Mutational analysis of a nanobody designed against muconolactone D-isomerase

The target is muconolactone D-isomerase from an unclassified Rhodanobacter.

Target sequence: MNFLLNIIVRMQDVDASTKCALMKQEHIAAREHIANGQLRHIWRTPAQSGNWSIWDVDSTTELHEIVSGLPLYPWMTVTVHPLAAHPLMPHVKEAGLSGSDT

Starting nanobody (VHH), numbered sequentially along the chain: QVQLVESGGGLVQPRGSLRLSCAASGFTFSDYYMSWYRQAPGKEREMVSTIRSSGRVTNYSDSVKGRFTISRDNAKNTVYLHMNSLKPEDTAVYYCNAPFIKSIPWGQGTQVTVSS

In silico complex, binder last:
Amino acid sequence: MNFLLNIIVRMQDVDASTKCALMKQEHIAAREHIANGQLRHIWRTPAQSGNWSIWDVDSTTELHEIVSGLPLYPWMTVTVHPLAAHPLMPHVKEAGLSGSDT
Amino acid sequence: QVQLVESGGGLVQPRGSLRLSCAASGFTFSDYYMSWYRQAPGKEREMVSTIRSSGRVTNYSDSVKGRFTISRDNAKNTVYLHMNSLKPEDTAVYYCNAPFIKSIPWGQGTQVTVSS
């Protein structure tokens, strides 16, 4: 199941050393979800603290647990857009991306 | 109470085989991906393999690719690791988990020892 997420991050009152440690933990978690084929794409939102991402997960419960377990979740505003298959792109596998970036 | 119990470890000769099992209880096992991790003495825990809740997608570390096979049985709330062509460097405590799912605690693990 595919989901488009928008994440906005606001950490105004977090000290620099805590923010650095949390960002490291966030990147470790994200890299594992990339390796597991769950986090398919992630882009920075230009001029914002946050991102747009595409997640392939097997249920809404799994998506909720993954996102709510991210180290930055207490500072995130998350918007979730469920995506269905489109007839013009019936097999949206990132042909060539999964093998070329690793 | 959420619980993961690893089993099937033991002493095995090089090029031998083992099957590890991880029994889950206290949560809806079929809702979650599961991974095997291992930790050798004095080393950090490392990911070995991952299987999605559907059983369709697996990931293997380069060190085990082609030798280990992950599988799951959602009706039995169990994830498996079939280990073939075992090497001394596979010696570790093996754990199952989904560590970025905060509701799932670590189990005690199962010891695998590969020696001649």
């Amino acid at each position: 199941m595919n989901f488009l997420l928008n994440i906005i991050v606001r950490m105004q009152d977090v000290d620099a050393s805590t923010k650095c440690a949390l960002m490291k933990q966030e990147h470790i978690a994200a890299r594992e979800h990339i390796a597991n084929g769950q986090l398919r794409h992630i882009w920075r939102t230009p001029a914002q603290s946050g991102n747009w991402s595409i997640w392939d997960v097997d249920s809404t419960t799994e998506l909720h647990e993954i996102v709510s377990g991210l180290p930055l979740y207490p500072w995130m505003t998350v918007t979730v857009h469920p995506l269905a298959a489109h007839p013009l792109m019936p097999h949206v596998k990132e042909a060539g991306l999964s093998g070329s970036d690793t | 109470q959420v619980q993961l119990v690893e089993s099937g470890g033991g002493l095995v000769q090089p090029r031998g085989s083992l099957r590890l099992s991880c029994a889950a209880s206290g949560f809806t096992f079929s809702d979650y991906y599961m991974s095997w991790y291992r930790q050798a003495p004095g080393k950090e825990r490392e990911m070995v393999s991952t299987i999605r809740s559907s059983g369709r997608v697996t990931n293997y570390s380069d060190s085990v690719k082609g030798r280990f096979t992950i599988s799951r049985d959602n009706a039995k709330n169990t994830v498996y690791l079939h280990m073939n062509s075992l090497k001394p460097e596979d010696t570790a405590v093996y754990y199952c988990n989904a560590p970025f799912i905060k509701s799932i605690p670590w189990g005690q693990g199962t010891q695998v020892t590969v020696s001649s």

All structures and outcomes described here come from computed predictions of the interface, not from measurements.

With Asn59→Thr, the nanobody likely ranks below the starting design, which serves as the initial baseline. Asn59, in CDR2, rests against target Ala35. The β-branched threonine may fit that spot less well, but the variant has no reliable bound model in which to check this. Asn59 is kept.

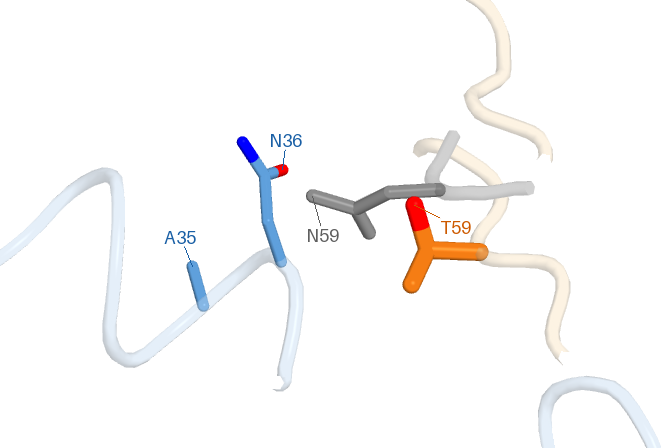
Binder Asn59→Thr beside target Ala35 and Asn36, with the old side chain in gray, the new one in orange and target residues in blue. These views use one predicted model apiece and draw its polar contacts as dashes; the discussion ignores those that don't recur across predictions.

Should the binder carry Pro99→Ile, its affinity is predicted to fall. Pro99, in CDR3, only grazes target Glu32, yet the isoleucine variant cannot be placed on the target with confidence. Proline restricts the backbone, so its value may lie in shaping the loop. The baseline is unchanged.

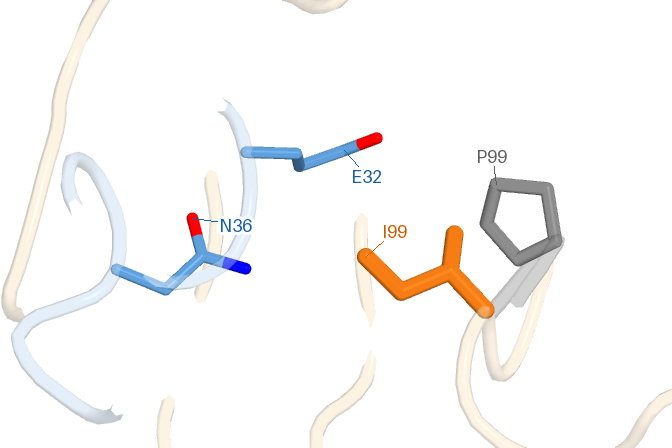
Binder Pro99→Ile, laid onto the baseline pose, near target Glu32 and Asn36.

For Phe100→His, predicted binding goes down. In the baseline, this CDR3 phenylalanine lies against target Ala29 and Glu32, whereas the histidine variant has no well-defined binding mode. A more polar ring may be a poorer match for this patch, and the mutation is dropped.

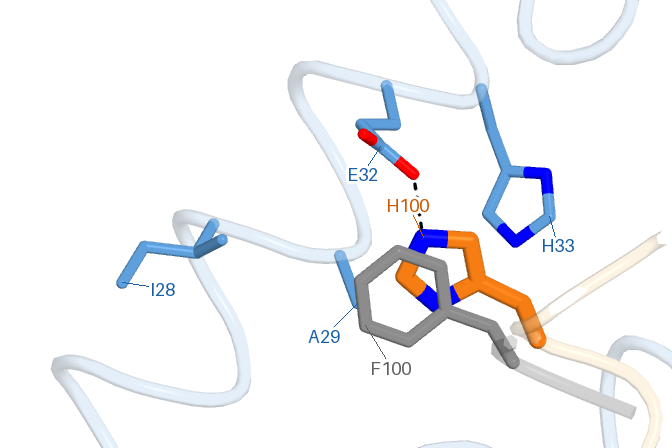
Binder Phe100→His with target Ile28, Ala29, Glu32 and His33.

Modeling suggests that, upon Asp31→Ser, the binder retains its affinity. Asp31, in CDR1, sits against target Thr61, while the smaller serine just brushes target Ser59, Thr61 and Glu62. The aspartate appears to contribute little in this pose, but replacing it brings no gain, so it stays.

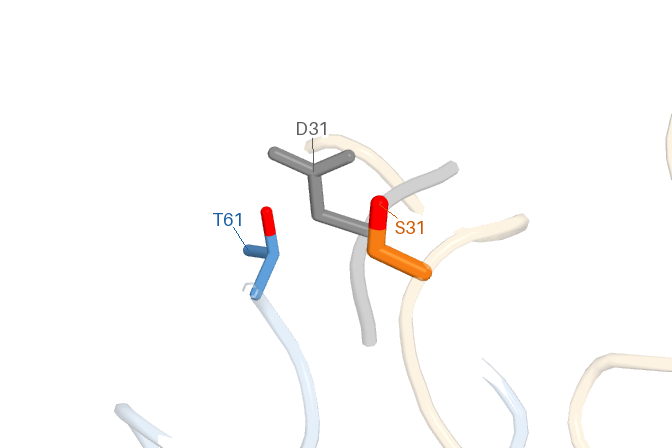
Binder Asp31→Ser next to target Thr61.

The binder with Tyr33→Arg/Val57→Thr is a stronger predicted hit than the baseline. Tyr33, in CDR1, lies against target His33 and Ile66 and hydrogen-bonds through its backbone to target Glu62. Arginine keeps that bond and reaches other target residues, forming a salt bridge with Asp58, hydrogen-bonding to the backbones of Asn36 and Asp56, and contacting Gln38. Binder position 57, in CDR2, makes no steady contact before or after.

The pose shifts as well. Binder Asp31 now meets target Ser59, binder Tyr32 hydrogen-bonds to target Glu65, and binder Phe100 reaches target Asn36. In exchange, the binder loses the hydrogen bonds from framework Tyr37 to target Glu32 and from Arg52 to the backbone of target Asp56, along with the packing of Thr50 against target Asn36. A positive charge plausibly suits this acidic surface, although the effects of the two mutations cannot be separated. Both enter the baseline.

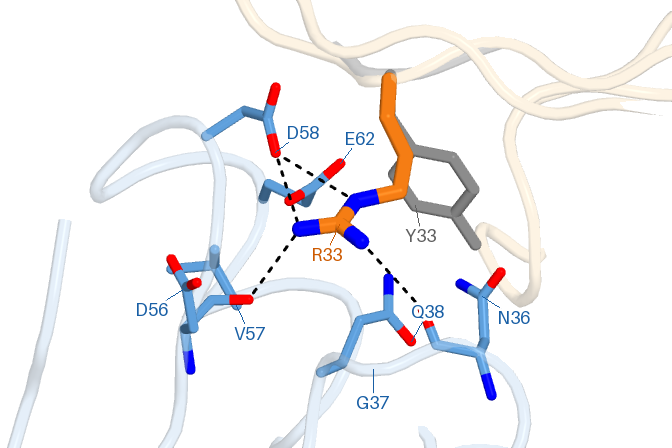
Binder Tyr33→Arg, with the old binder laid onto the new pose, among target Asn36, Gln38, Asp56, Asp58 and Glu62.

With Tyr32→Arg, the binder likely ranks far below the new baseline. The CDR1 tyrosine lies across target Glu62 and Glu65 and hydrogen-bonds to the latter. Despite these acidic neighbors, arginine yields no trustworthy complex, suggesting that an opposite charge cannot substitute for the packing of the ring. The mutation is discarded.

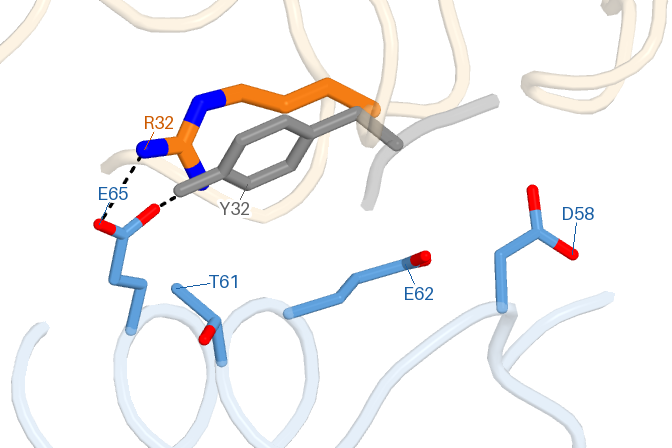
Binder Tyr32→Arg with target Asp58, Thr61, Glu62 and Glu65.

Should the binder carry Thr58→Ser, its affinity is expected to hold steady. Neither residue at this CDR2 position consistently touches the target. The hydrogen bond from binder Tyr32 to target Glu65 disappears at no evident cost. The baseline keeps Thr58.

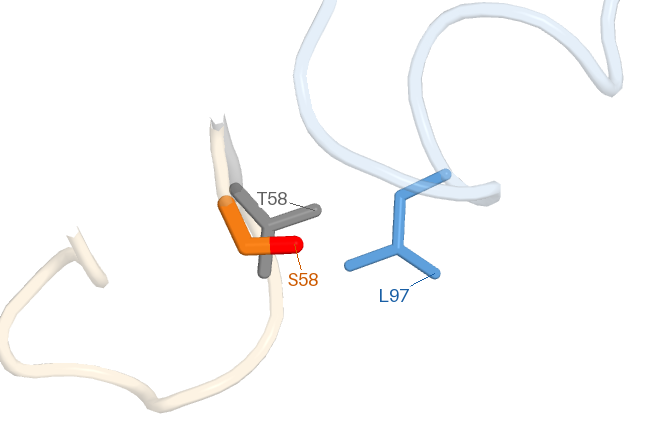
Binder Thr58→Ser shown with target Leu97.

For Ser53→Arg, computed binding goes down. Ser53, in CDR2, nestles against target Asp58 and hydrogen-bonds to it through both backbone and hydroxyl. Arginine preserves the packing and the backbone bond, but its side chain bonds to the backbone of Asp58 instead of the carboxylate. Elsewhere, binder Pro99 gains a backbone hydrogen bond to target Gln38, and binder Tyr32 loses its bond to target Glu65. The short hydroxyl side chain seems the better partner for the carboxylate, and Ser53 stays.

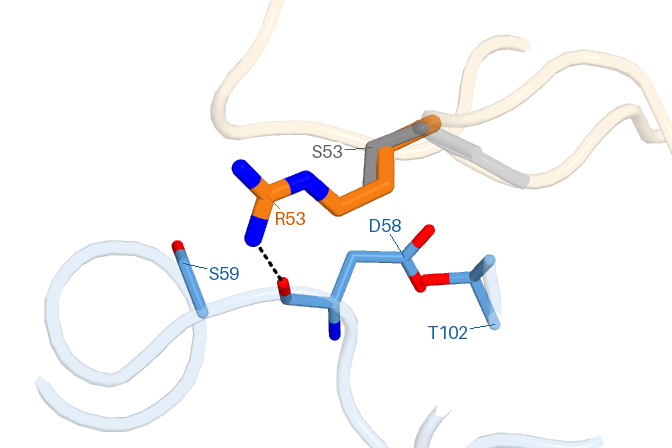
Binder Ser53→Arg with target Asp58, Ser59 and Thr102.

Modeling suggests that, upon Asp31→Ser in the current baseline, the binder loses affinity. Asp31 now leans on target Ser59 and hydrogen-bonds to it through the binder backbone, and with serine the placement of the binder becomes uncertain. The same mutation is neutral in the starting design, so the shifted pose probably depends more on this residue. Asp31 is retained.

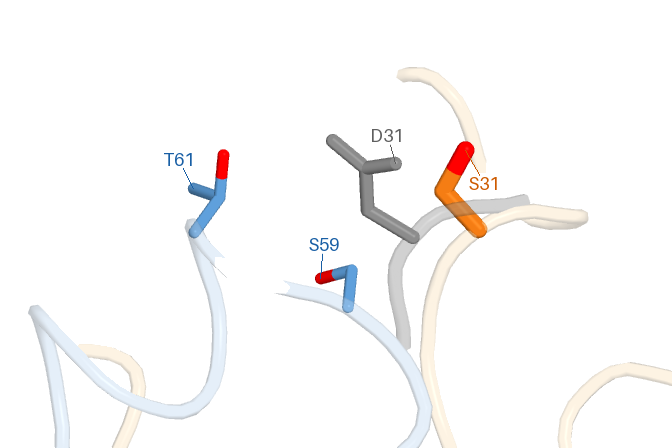
Binder Asp31→Ser beside target Ser59 and Thr61.

The binder with Ser103→Pro is a far weaker predicted hit than the baseline. Ser103, in CDR3, hydrogen-bonds to target Glu65, and no convincing complex emerges with proline. Proline has no hydrogen-bond donor and also constrains the backbone, either of which could account for the loss. Serine remains.

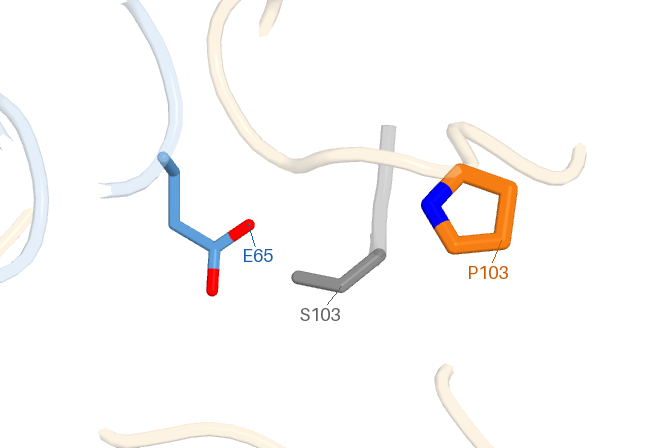
Binder Ser103→Pro near target Glu65.

With Lys102→Arg, the binder likely ranks alongside the baseline. Either CDR3 side chain rests on target Gly69 and hydrogen-bonds to its backbone, so the two long, basic residues appear interchangeable. The bond between binder Tyr32 and target Glu65 is again lost without apparent penalty. Lys102 is carried forward.

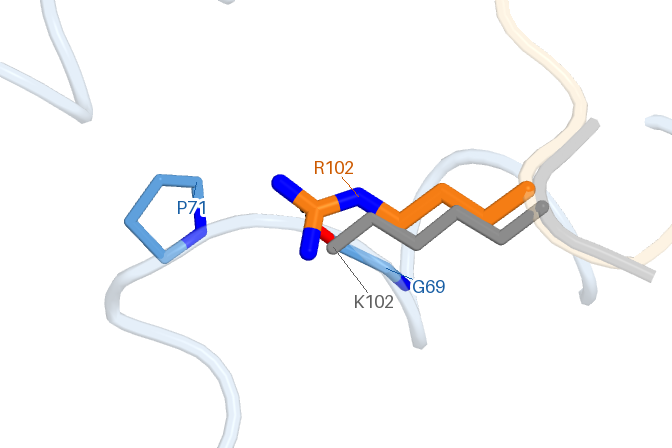
Binder Lys102→Arg with target Gly69 and Pro71.

Should the binder carry Phe100→Thr, its affinity is predicted to fall sharply. In this baseline the ring contacts target Glu32, His33, Asn36 and Gln38, while the threonine variant finds no dependable pose. Threonine gives up the ring's packing and puts a polar, branched group close to the backbone, which the loop may accommodate poorly. It is not adopted.

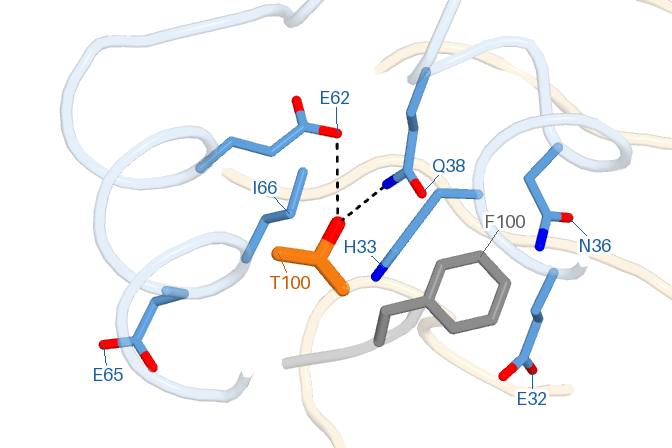
Binder Phe100→Thr among target Glu32, His33, Asn36, Gln38, Glu62, Glu65 and Ile66.

For Asp31→Arg, predicted binding goes down steeply. Aspartate provides packing and a backbone hydrogen bond at target Ser59, and the arginine variant cannot be positioned reliably. Together with the serine result in this pose, this suggests a preference for the size or charge of aspartate, even at the edge of an acidic patch. The baseline stands.

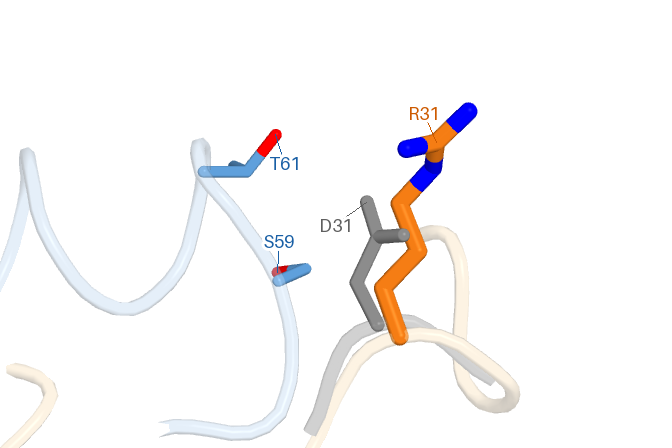
Binder Asp31→Arg, laid onto the baseline pose, near target Ser59 and Thr61.

Modeling suggests that, upon Tyr32→Phe, the binder gains affinity. The ring still lies across target Glu62 and Glu65, while the hydrogen bond to Glu65 goes with the hydroxyl, and binder Phe100 loses contact with target Asn36. These changes do not explain the gain, though one possibility is that the hydroxyl costs more to strip of water than its bond repays. Taken with the arginine variant, the result points to the ring as the useful feature. Phe32 joins the baseline.

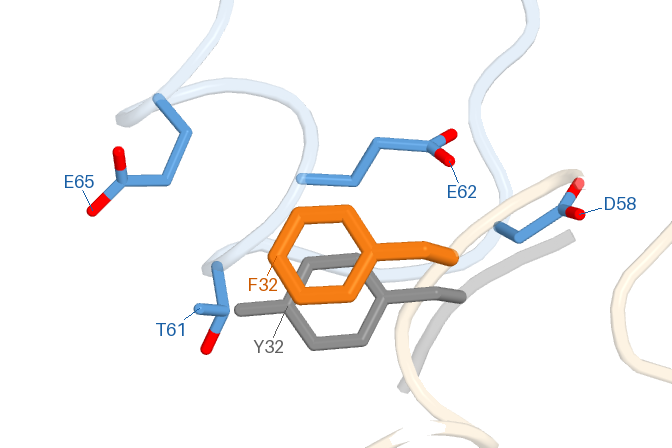
Binder Tyr32→Phe with target Asp58, Thr61, Glu62 and Glu65.

The binder with Ser103→Gly is a weaker predicted hit than this baseline. Glycine loses the hydrogen bond to target Glu65 and makes no lasting contact of its own, although binder Phe100 regains target Asn36. Both replacements of Ser103 remove the hydroxyl and both fare worse, consistent with a useful role for that bond. Ser103 is kept.

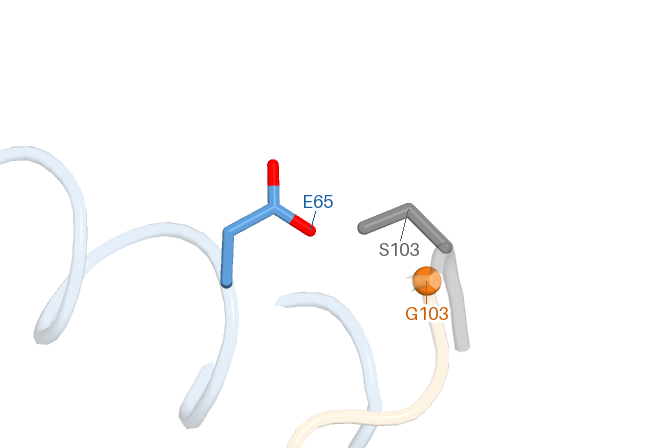
Binder Ser103→Gly near target Glu65.

With Arg52→Tyr, the binder likely ranks far below the baseline. Arg52, in CDR2, forms salt bridges with target Asp56 and Asp58 and lies against the latter. The tyrosine variant has no credible bound arrangement, probably because a neutral ring cannot replace this charge pairing. Arg52 stays.

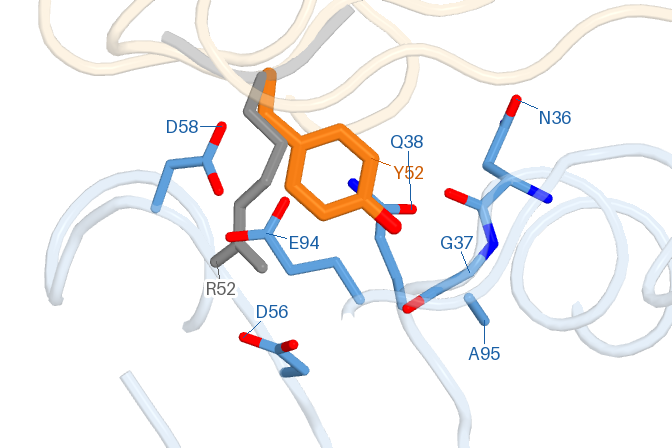
Binder Arg52→Tyr, laid onto the baseline pose, with target residues including Asn36, Gln38, Asp56 and Asp58.

Should the binder carry Ser35→Asn, its affinity is expected to fall substantially. Both residues, at the end of CDR1, only skim target Asn36. The losses appear in CDR3, where binder Phe100 parts from target Glu32, and binder Ile101 and Ser103 lose their packing and hydrogen bond, respectively, with target Glu65. The larger side chain may push that loop out of position. The mutation is rejected.

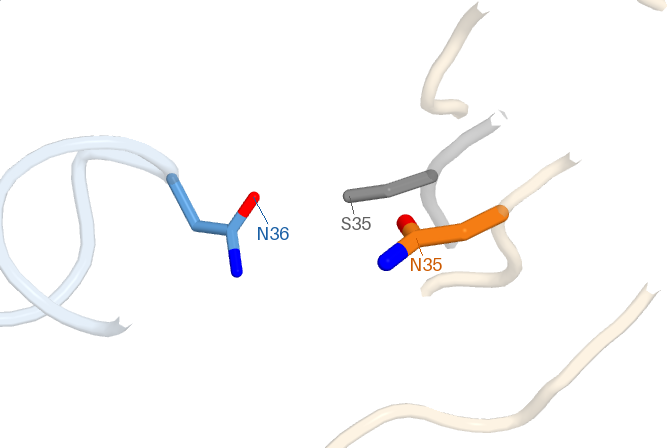
Binder Ser35→Asn beside target Asn36.

For Thr57→Ser, computed binding stays put. Neither side chain engages the target in a sustained way, which fits the tolerance of this CDR2 position for losing a methyl group. Thr57 remains in the baseline.

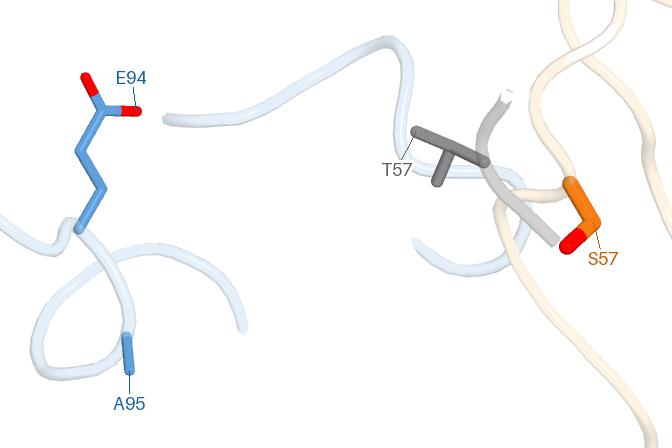
Binder Thr57→Ser shown with target Glu94 and Ala95.

Modeling suggests that, upon Phe100→Gly, the binder gains a great deal of affinity. The baseline ring lies against target Ile28, Ala29, Glu32 and His33, whereas glycine makes only glancing contact with target Glu32, His33, Asn36, Gln38 and Ile66. Binder Pro99 gains a backbone hydrogen bond to target Gln38, and binder Arg33 loses its backbone bond to target Glu62. These contacts alone hardly explain so large a gain. Since histidine and threonine both fare worse in earlier baselines, the benefit may be particular to glycine, whose flexibility and lack of a side chain could let CDR3 settle more comfortably. Gly100 is adopted.

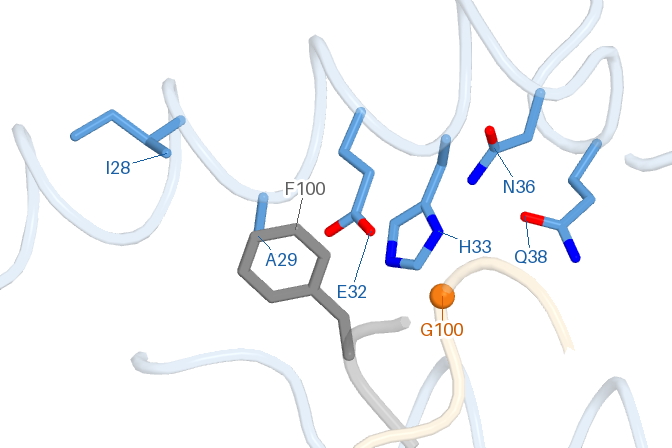
Binder Phe100→Gly with target Ile28, Ala29, Glu32, His33, Asn36 and Gln38.

The best design overall carries Tyr32→Phe/Tyr33→Arg/Val57→Thr/Phe100→Gly. Its interface is modeled with confidence, and it is predicted to bind far better than the starting design.

Final sequence: QVQLVESGGGLVQPRGSLRLSCAASGFTFSDFRMSWYRQAPGKEREMVSTIRSSGRTTNYSDSVKGRFTISRDNAKNTVYLHMNSLKPEDTAVYYCNAPGIKSIPWGQGTQVTVSS

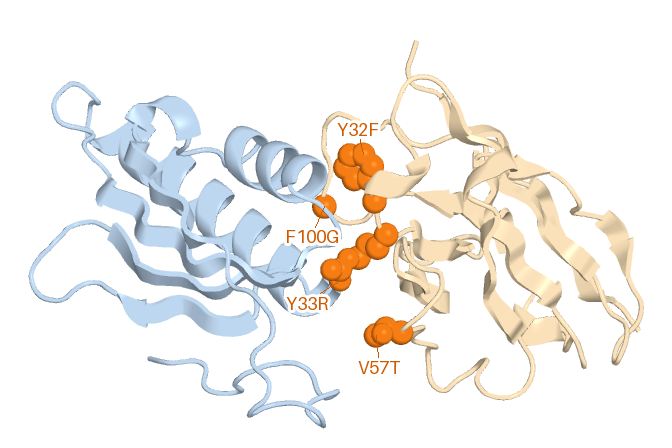
The whole final complex, with the target in pale blue, the binder in pale orange and the side chains that differ from the start as orange spheres.

Against this target, the predictions favor a binder that meets the acidic residues with well-placed basic and hydroxyl groups. Binder Arg52 pairs with target Asp56 and Asp58. Binder Arg33, introduced only together with Thr57, pairs with target Asp58 and Glu62 in the final model. Serines at binder positions 53 and 103 supply hydrogen bonds to target Asp58 and Glu65, respectively, and aspartate is preferred at position 31, against target Ser59 and Thr61.

For packing, the predictions favor phenylalanine at binder position 32, over target Thr61, Glu62 and Glu65. In CDR3 they favor Pro99 followed by Gly100, near target Asn36 and Gln38, and accept either lysine or arginine at position 102, on target Gly69. Binder Ile101 covers target Glu65 and Ile66, though no variant tests it. Binder positions 57 and 58 tolerate the small change from threonine to serine.

The predictions disfavor adding positive charge indiscriminately, since arginine at binder position 31, 32 or 53 lowers computed binding despite the acidic surface. They also weigh against replacing Arg52 or Ser103, enlarging Ser35, placing threonine at position 59, and putting histidine or threonine at position 100.